# Swapping side chains on a nanobody against SdhE

A tryptophan stands out from one helix of the target, the FAD assembly factor SdhE from Paracoccaceae, amid a mix of charged and aliphatic side chains. The binder was a 117-residue nanobody, numbered sequentially along its chain. All structures and binding effects described here came from a prediction model, and none was measured in a laboratory.

Target sequence: MDSVFATGVAAAAPEASDRLKRLRLRCWRRGTREMDLILGPYADGPLGELDPDALDEFERLIEAEDQDLYRWVSAQAAPPPDLAPAVLRIRAHLGVG

Starting nanobody: EVQLVESGGGLVQTGGSLRLSCTASGSIFSLPTMGWYRQVPGTQYELVAGITRKGSTNYEDSVKGRFTISRDNAKNTLYLQMNSLKPEDTGMYYCAGLIVSSLGLSWGQGTQVTVSS

Backbone model:
Amino acid sequence: MDSVFATGVAAAAPEASDRLKRLRLRCWRRGTREMDLILGPYADGPLGELDPDALDEFERLIEAEDQDLYRWVSAQAAPPPDLAPAVLRIRAHLGVG
Amino acid sequence: EVQLVESGGGLVQTGGSLRLSCTASGSIFSLPTMGWYRQVPGTQYELVAGITRKGSTNYEDSVKGRFTISRDNAKNTLYLQMNSLKPEDTGMYYCAGLIVSSLGLSWGQGTQVTVSS
Repeated sequence: MDSVFATGVAAAAPEASDRLKRLRLRCWRRGTREMDLILGPYADGPLGELDPDALDEFERLIEAEDQDLYRWVSAQAAPPPDLAPAVLRIRAHLGVG
Repeated sequence: EVQLVESGGGLVQTGGSLRLSCTASGSIFSLPTMGWYRQVPGTQYELVAGITRKGSTNYEDSVKGRFTISRDNAKNTLYLQMNSLKPEDTGMYYCAGLIVSSLGLSWGQGTQVTVSS
């Protein structure tokens, strides 16, 4: 049993790469046209540079319905406080303040 | 506001090629992300290909290797080169661009692509 999980290091590296690939797919393939073109560029650029906590936050953010996510990113509604930093990063990338 | 007009659709045989164009009324450089969508009547729109201002591209799996999206900022034109066309590619094709100020889309009116067996 002892050697079994000393290898988590190797598994973590492939999982991190797969995670980013899956997130990029989820961003380009939202199905809501505005959100595809908003999130796609973000996933191709800044997403891969986020620290682990910011990436976790982003992943929680994109679990929201596209209707809500669009309203937050376009500043038509306030995001939940715990997701606000992720929304602000997307807005900054788009240049909308 | 940038207005988009598609052209280049038509009837083509299986295995054939078409080049779609999307001409903008202003600079497409102000559109950070553009894409081509398609729709078969009674279905949802499908993003066929997207392109960023820096030229990064994304393709729907069924068109990879056959379709190429490109943008020519000097001509304010977005293109979709469609090769090895299949009957499944039949549909109305729309050019779309993300408008930074509103985060809405500018859409064209569409151009029909019909691929015969």

In the starting model, that tryptophan, the target's Trp28, lay against the binder's Thr33, Leu47, Thr52 and Asn58. The binder's framework aromatics Tyr37, Tyr45 and Trp107 gathered around target Arg33. Every swap below was made in the binder, on the best design so far.

## Leucine 98 to threonine, valine 100 to proline, serine 102 to asparagine, leucine 105 to glycine

In CDR3, Leu98 rested on target Leu37 and Ile38, and Leu105 on Arg33, Glu34 and Leu37. Val100 grazed the target's Leu94 and Val96, and Ser102 its Tyr70.

The modelled interaction became much weaker, with no reliable pose. Losing both leucines probably uncovered the hydrophobic face of the target helix, although the proline may also have distorted the loop.

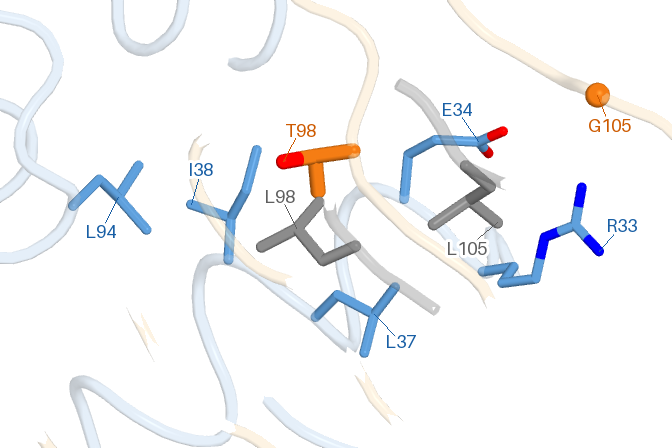
Leucine 98 to threonine and leucine 105 to glycine near target Arg33, Leu37 and Ile38, with old side chains gray, new ones orange and target residues blue. Dashes in these pictures mark polar contacts in a single prediction; the text goes by what most predictions agree on, which may be fewer bonds.

## Threonine 33 to valine, serine 56 to threonine

Thr33 in CDR1 touched target Trp28, Leu37 and Pro41 and hydrogen-bonded to the Leu37 backbone. Ser56 in CDR2 hydrogen-bonded to target Asp44.

The modelled interaction was essentially unchanged, and the candidate was set aside. Val33 kept the Leu37 and Pro41 contacts, while Thr56 simply leaned on Asp44. Neither hydrogen bond seemed essential in this pose.

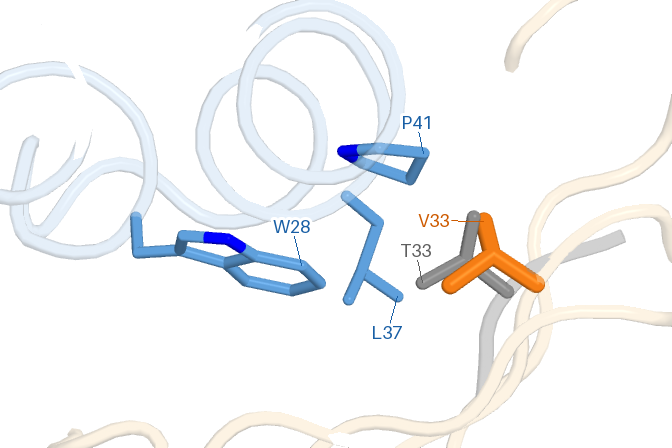
Threonine 33 to valine beside target Trp28, Leu37 and Pro41.

## Threonine 52 to isoleucine, tyrosine 59 to arginine, leucine 98 to asparagine

In CDR2, Thr52 lay against target Trp28 and Pro41, and the Tyr59 backbone hydrogen-bonded to Arg29. Leu98 covered target Leu37 and Ile38.

This candidate's modelled interaction was weaker, and its placement uncertain. A polar amide would suit those aliphatic neighbours poorly, though any of the swaps could have contributed.

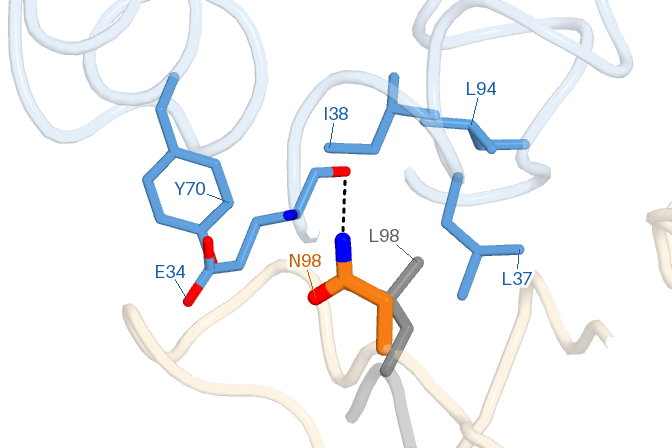
Leucine 98 to asparagine near target Leu37 and Ile38.

## Leucine 98 to histidine, glycine 104 to tyrosine, leucine 105 to glutamine

The two CDR3 leucines shared target Leu37, while Gly104 only brushed Glu34 and Tyr70.

A far weaker modelled interaction followed, without a dependable pose. Polar replacements probably spoiled the nonpolar packing, and tyrosine may have crowded the loop. The starting design remained the best so far.

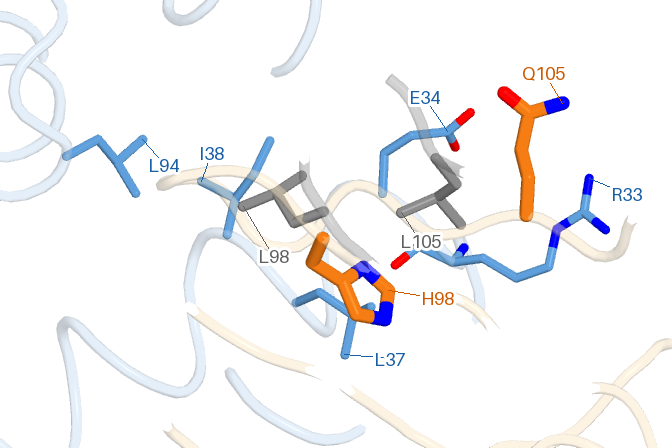
Leucine 105 to glutamine and leucine 98 to histidine, laid onto the earlier pose near target Arg33, Leu37 and Ile38.

## Valine 100 to leucine, leucine 103 to phenylalanine

Val100 scarcely reached target Leu94 and Val96. Leu103 sat among target Ile38, Val73, Ser74 and Leu94, its backbone hydrogen-bonded to Tyr70.

The modelled interaction grew stronger, and both swaps were kept. Leu100 now pressed on Leu94 and Val96, and Phe103 added packing against Tyr70 and Val96. The larger side chains seemed to fill this hydrophobic patch more completely.

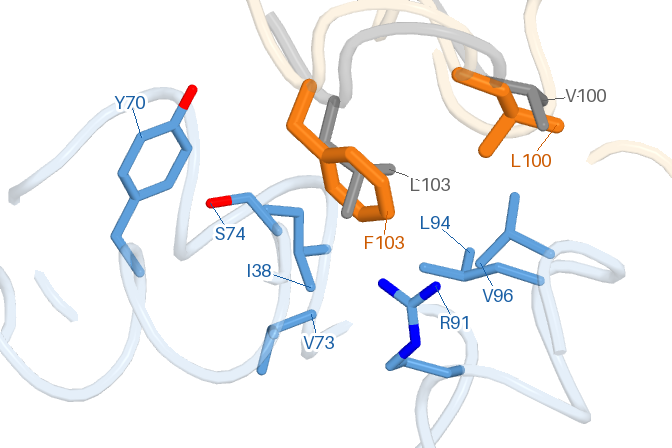
Leucine 103 to phenylalanine and valine 100 to leucine among target Ile38, Tyr70, Leu94 and Val96.

## Isoleucine 28 to threonine, phenylalanine 103 to leucine

The binder's Ile28, in CDR1, had no lasting target contact, whereas Phe103 occupied the patch around target Tyr70.

Little changed in the modelled interaction, so the swaps were not adopted. Thr28 stayed clear of the target, and Leu103 gave up the ring's extra contacts. This hinted that Leu100 had supplied much of the preceding gain.

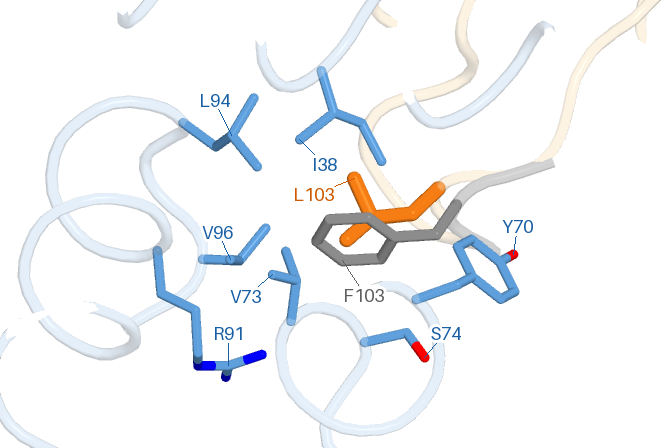
Phenylalanine 103 to leucine near target Ile38, Tyr70 and Val96.

## Lysine 54 to alanine, serine 56 to glycine, asparagine 58 to alanine, serine 101 to glycine

Lys54 in CDR2 and Ser101 in CDR3 had no regular partners. Ser56 hydrogen-bonded to target Asp44, while Asn58 touched Trp28 and hydrogen-bonded to Arg29.

The candidate gave a stronger modelled interaction and became the best design so far. The pose shifted, bringing Ala58 against target Trp28, Gly40, Pro41 and Asp44, and both Ala54 and Gly56 near His93. The Gly101 backbone hydrogen-bonded to target Tyr70. Smaller side chains may collectively have let the binder settle closer.

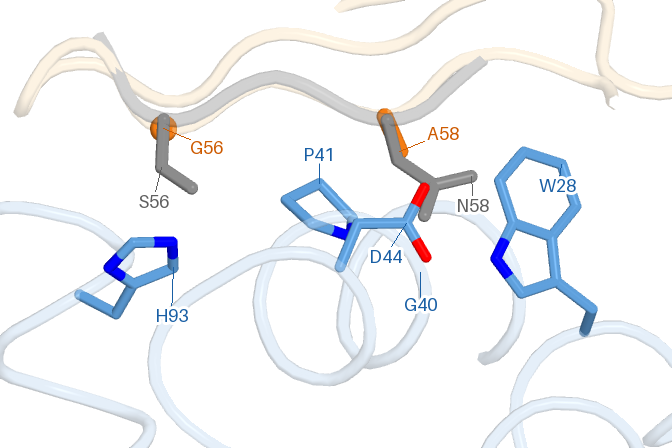
Asparagine 58 to alanine and serine 56 to glycine near target Trp28, Pro41 and Asp44, with the old binder laid onto the new pose.

## Glycine 56 to alanine, glycine 104 to leucine

Gly56 skimmed target Pro41 and His93, and the Gly104 backbone hydrogen-bonded to Glu34.

The modelled interaction weakened sharply. Ala56 made the same light contacts, but Leu104 lost the Glu34 bond, and the binder's Thr52 let go of target His93 and Leu94. One or both positions may need glycine's small size or backbone freedom.

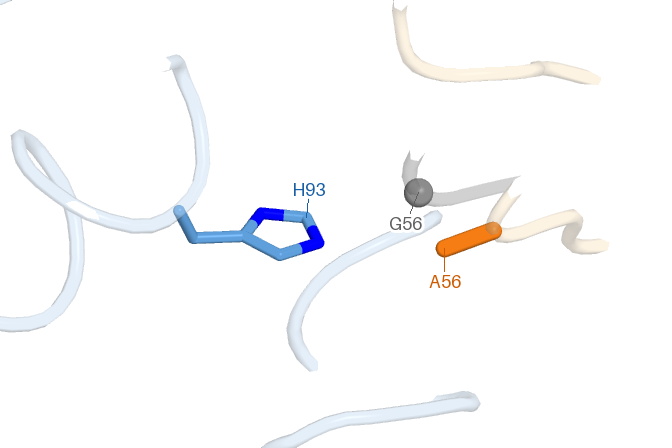
Glycine 56 to alanine beside target His93.

## Arginine 53 to glutamate, threonine 57 to serine, leucine 100 to isoleucine

Arg53 in CDR2 hydrogen-bonded to the backbones of target Leu94 and Gly95. Thr57 barely met target Pro41 and Asp44, and Leu100 lay on Ser74 and Val96.

Here the modelled interaction was much weaker, and no trustworthy pose emerged. Glutamate's side chain cannot donate hydrogen bonds as arginine's does, and isoleucine's early branch may have fitted badly.

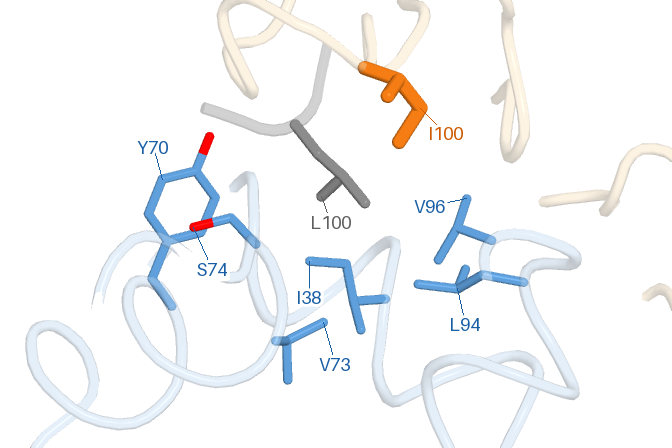
Leucine 100 to isoleucine near target Ile38, Ser74 and Val96.

## Glycine 50 to alanine, isoleucine 99 to tyrosine

Gly50 in CDR2 hardly touched target Leu37 and Pro41. In CDR3, the Ile99 backbone hydrogen-bonded to target Tyr70.

The pair strengthened the modelled interaction and was carried forward. Ala50 reached Pro41, while Tyr99 made no persistent contact. The binder's Phe103 gained packing on target Glu34 and Tyr70, so a rearranged CDR3 may have helped.

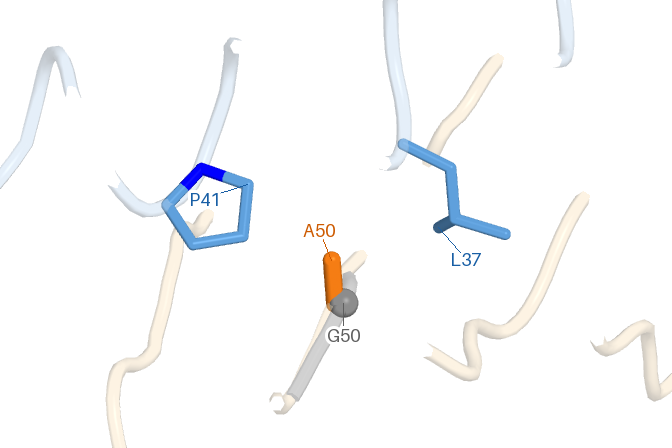
Glycine 50 to alanine beside target Leu37 and Pro41.

## Threonine 52 to methionine, arginine 53 to asparagine

Thr52 touched target Pro41 and Leu94 and hydrogen-bonded to the His93 backbone. Arg53 held the backbone at target Leu94 and Gly95.

The result was a far weaker modelled interaction. Met52 still packed but lost the hydrogen bond, Asn53 lost hold of the target, and the binder's Thr33 no longer bonded to target Leu37. Extra bulk apparently could not replace these polar links.

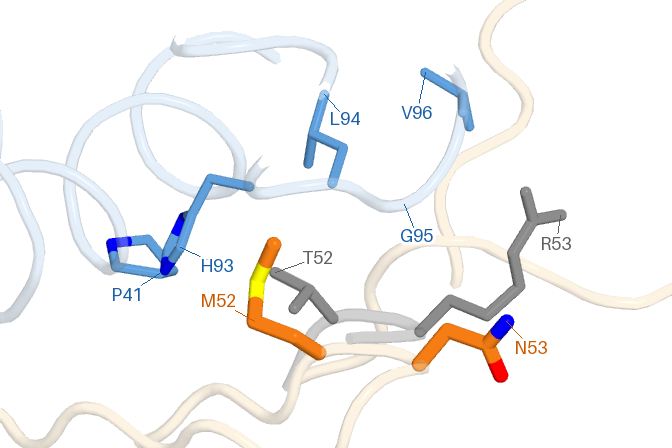
Threonine 52 to methionine and arginine 53 to asparagine near target His93, Leu94 and Gly95.

## Leucine 100 to valine, phenylalanine 103 to leucine

Leu100 now contacted target Ile38, Ser74 and Val96, with backbone hydrogen bonds to Tyr70 and Ser74. Phe103 lay on target Glu34 and Tyr70.

Restoring the starting residues left the modelled interaction much weaker and the pose unresolved. The shifted binder seemed to depend on one or both larger side chains. Leu103 had been tolerated only before that shift, so the earlier result could not clear it here.

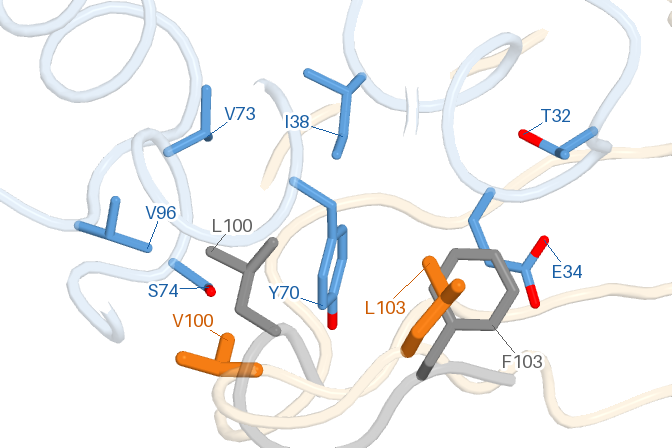
Phenylalanine 103 to leucine and leucine 100 to valine near target Glu34, Ile38, Tyr70 and Val96.

## Glycine 35 to leucine, alanine 58 to valine, tyrosine 59 to methionine, leucine 105 to asparagine

Gly35 in CDR1 grazed target Leu37, and Ala58 nestled between Trp28, Gly40, Pro41 and Asp44. The Tyr59 backbone bonded to target Arg24 and Asp44, while Leu105 covered Arg33 and Glu34.

The modelled interaction lost much of its strength. The binder moved to a different surface, around target Pro85, Leu88 and Arg89. Added bulk at positions 35 and 58 may have blocked the previous fit.

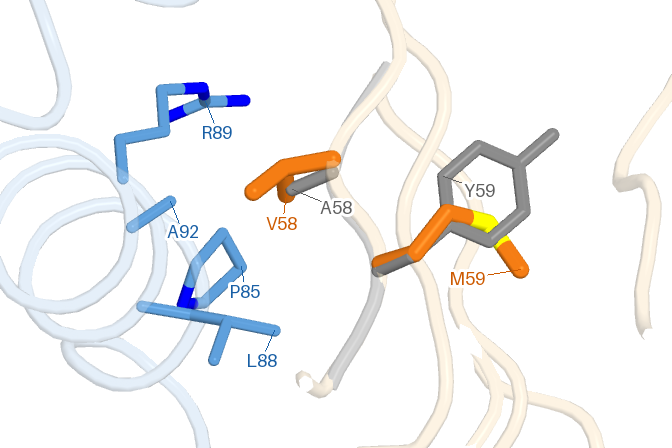
Alanine 58 to valine and tyrosine 59 to methionine near target Leu88 and Arg89, with the old binder laid onto the new pose.

## Threonine 33 to tyrosine, arginine 53 to proline, alanine 54 to glutamine

Thr33 touched target Leu37 and Leu94 and bonded to the Leu37 backbone. Arg53 bonded to target Leu94 and Gly95, and Ala54 rested on His93.

Together the swaps made the modelled interaction much weaker. Tyr33 kept its partners and added Pro41, but Pro53 and Gln54 came away, and the binder's Thr52 lost its bond to target His93. Proline has no backbone NH to donate, which may have helped detach CDR2.

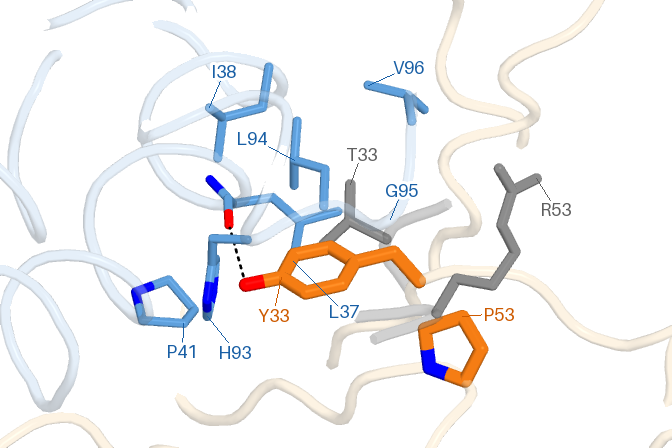
Threonine 33 to tyrosine and arginine 53 to proline near target Leu37, Leu94 and Gly95.

## Glycine 35 to methionine, threonine 52 to glutamine, leucine 100 to glutamine

Gly35 lay near target Leu37, Thr52 bridged Pro41, His93 and Leu94, and Leu100 covered Ile38, Ser74 and Val96.

A large drop in the modelled interaction came with no credible pose. Longer side chains at positions 35 and 52 probably lacked room, and glutamine was a poor match for the hydrophobic surroundings of position 100.

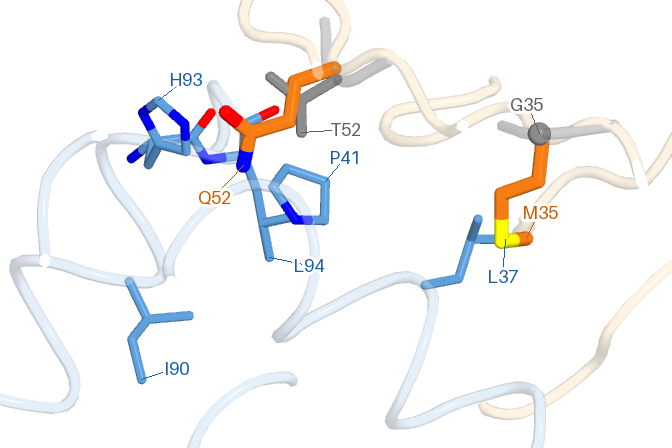
Threonine 52 to glutamine and glycine 35 to methionine, laid onto the earlier pose near target Leu37, Pro41 and Leu94.

## Alanine 50 to glycine, threonine 57 to lysine, tyrosine 59 to threonine

Ala50 touched target Pro41, Thr57 brushed Pro41 and Asp44, and the Tyr59 backbone bonded to Arg24 and Asp44.

The modelled interaction became stronger, and all three swaps were retained. Gly50 only grazed target Leu37, Lys57 stayed peripheral, and Thr59 preserved the backbone bonds. These contacts did not explain the gain, but they suggested that the alanine at position 50 had been dispensable.

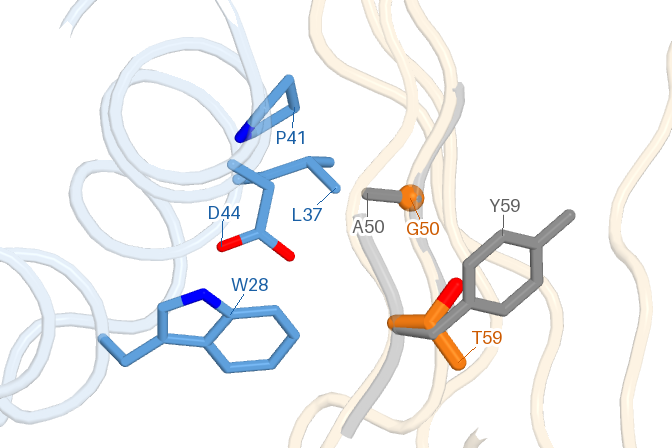
Tyrosine 59 to threonine and alanine 50 to glycine near target Trp28, Leu37, Pro41 and Asp44.

## The resulting design and what SdhE asked of it

That candidate was the best overall, with a confidently predicted interface and a far stronger modelled interaction than the start. It carried Ala54, Gly56, Lys57, Ala58, Thr59, Tyr99, Leu100, Gly101 and Phe103.

Final nanobody: EVQLVESGGGLVQTGGSLRLSCTASGSIFSLPTMGWYRQVPGTQYELVAGITRAGGKATEDSVKGRFTISRDNAKNTLYLQMNSLKPEDTGMYYCAGLYLGSFGLSWGQGTQVTVSS

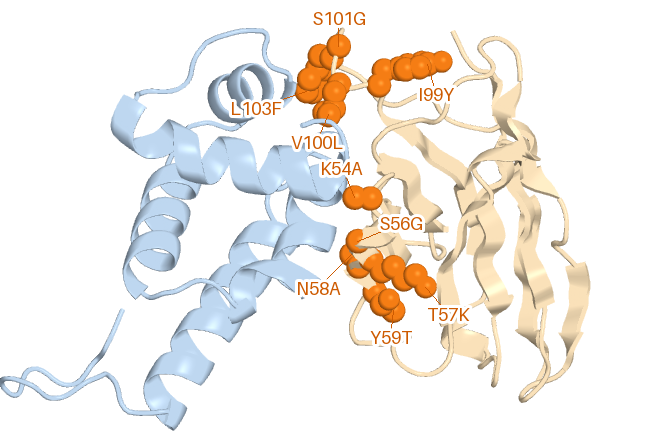
The whole final complex, with the target pale blue, the binder pale orange and side chains that differ from the start as orange spheres.

The predictions favored a hydrophobic CDR3. Leucines at 98 and 100 covered target Ile38 and Tyr70, with Leu100 also reaching Val96, while Phe103 lay on Glu34 and Tyr70 and Leu105 on Arg33 and Glu34. In the binder's framework, Tyr37, Tyr45 and Trp107 surrounded target Arg33, and Glu60 and Asp61 formed salt bridges with target Arg29 and Arg24, although none of these positions was varied.

In CDR2, the models favored small residues at 54, 56 and 58, the last facing target Trp28. They also favored Thr52 and Arg53, which hydrogen-bonded to the target backbone at His93 and Gly95. Position 59 bonded through its own backbone and accepted either tyrosine or threonine.

Since the swaps came in groups, the warnings remain inferences. The predictions argued against polar residues at binder positions 98, 100 and 105, against bulk at the glycines at 35 and 104, and against replacing Thr52 or Arg53.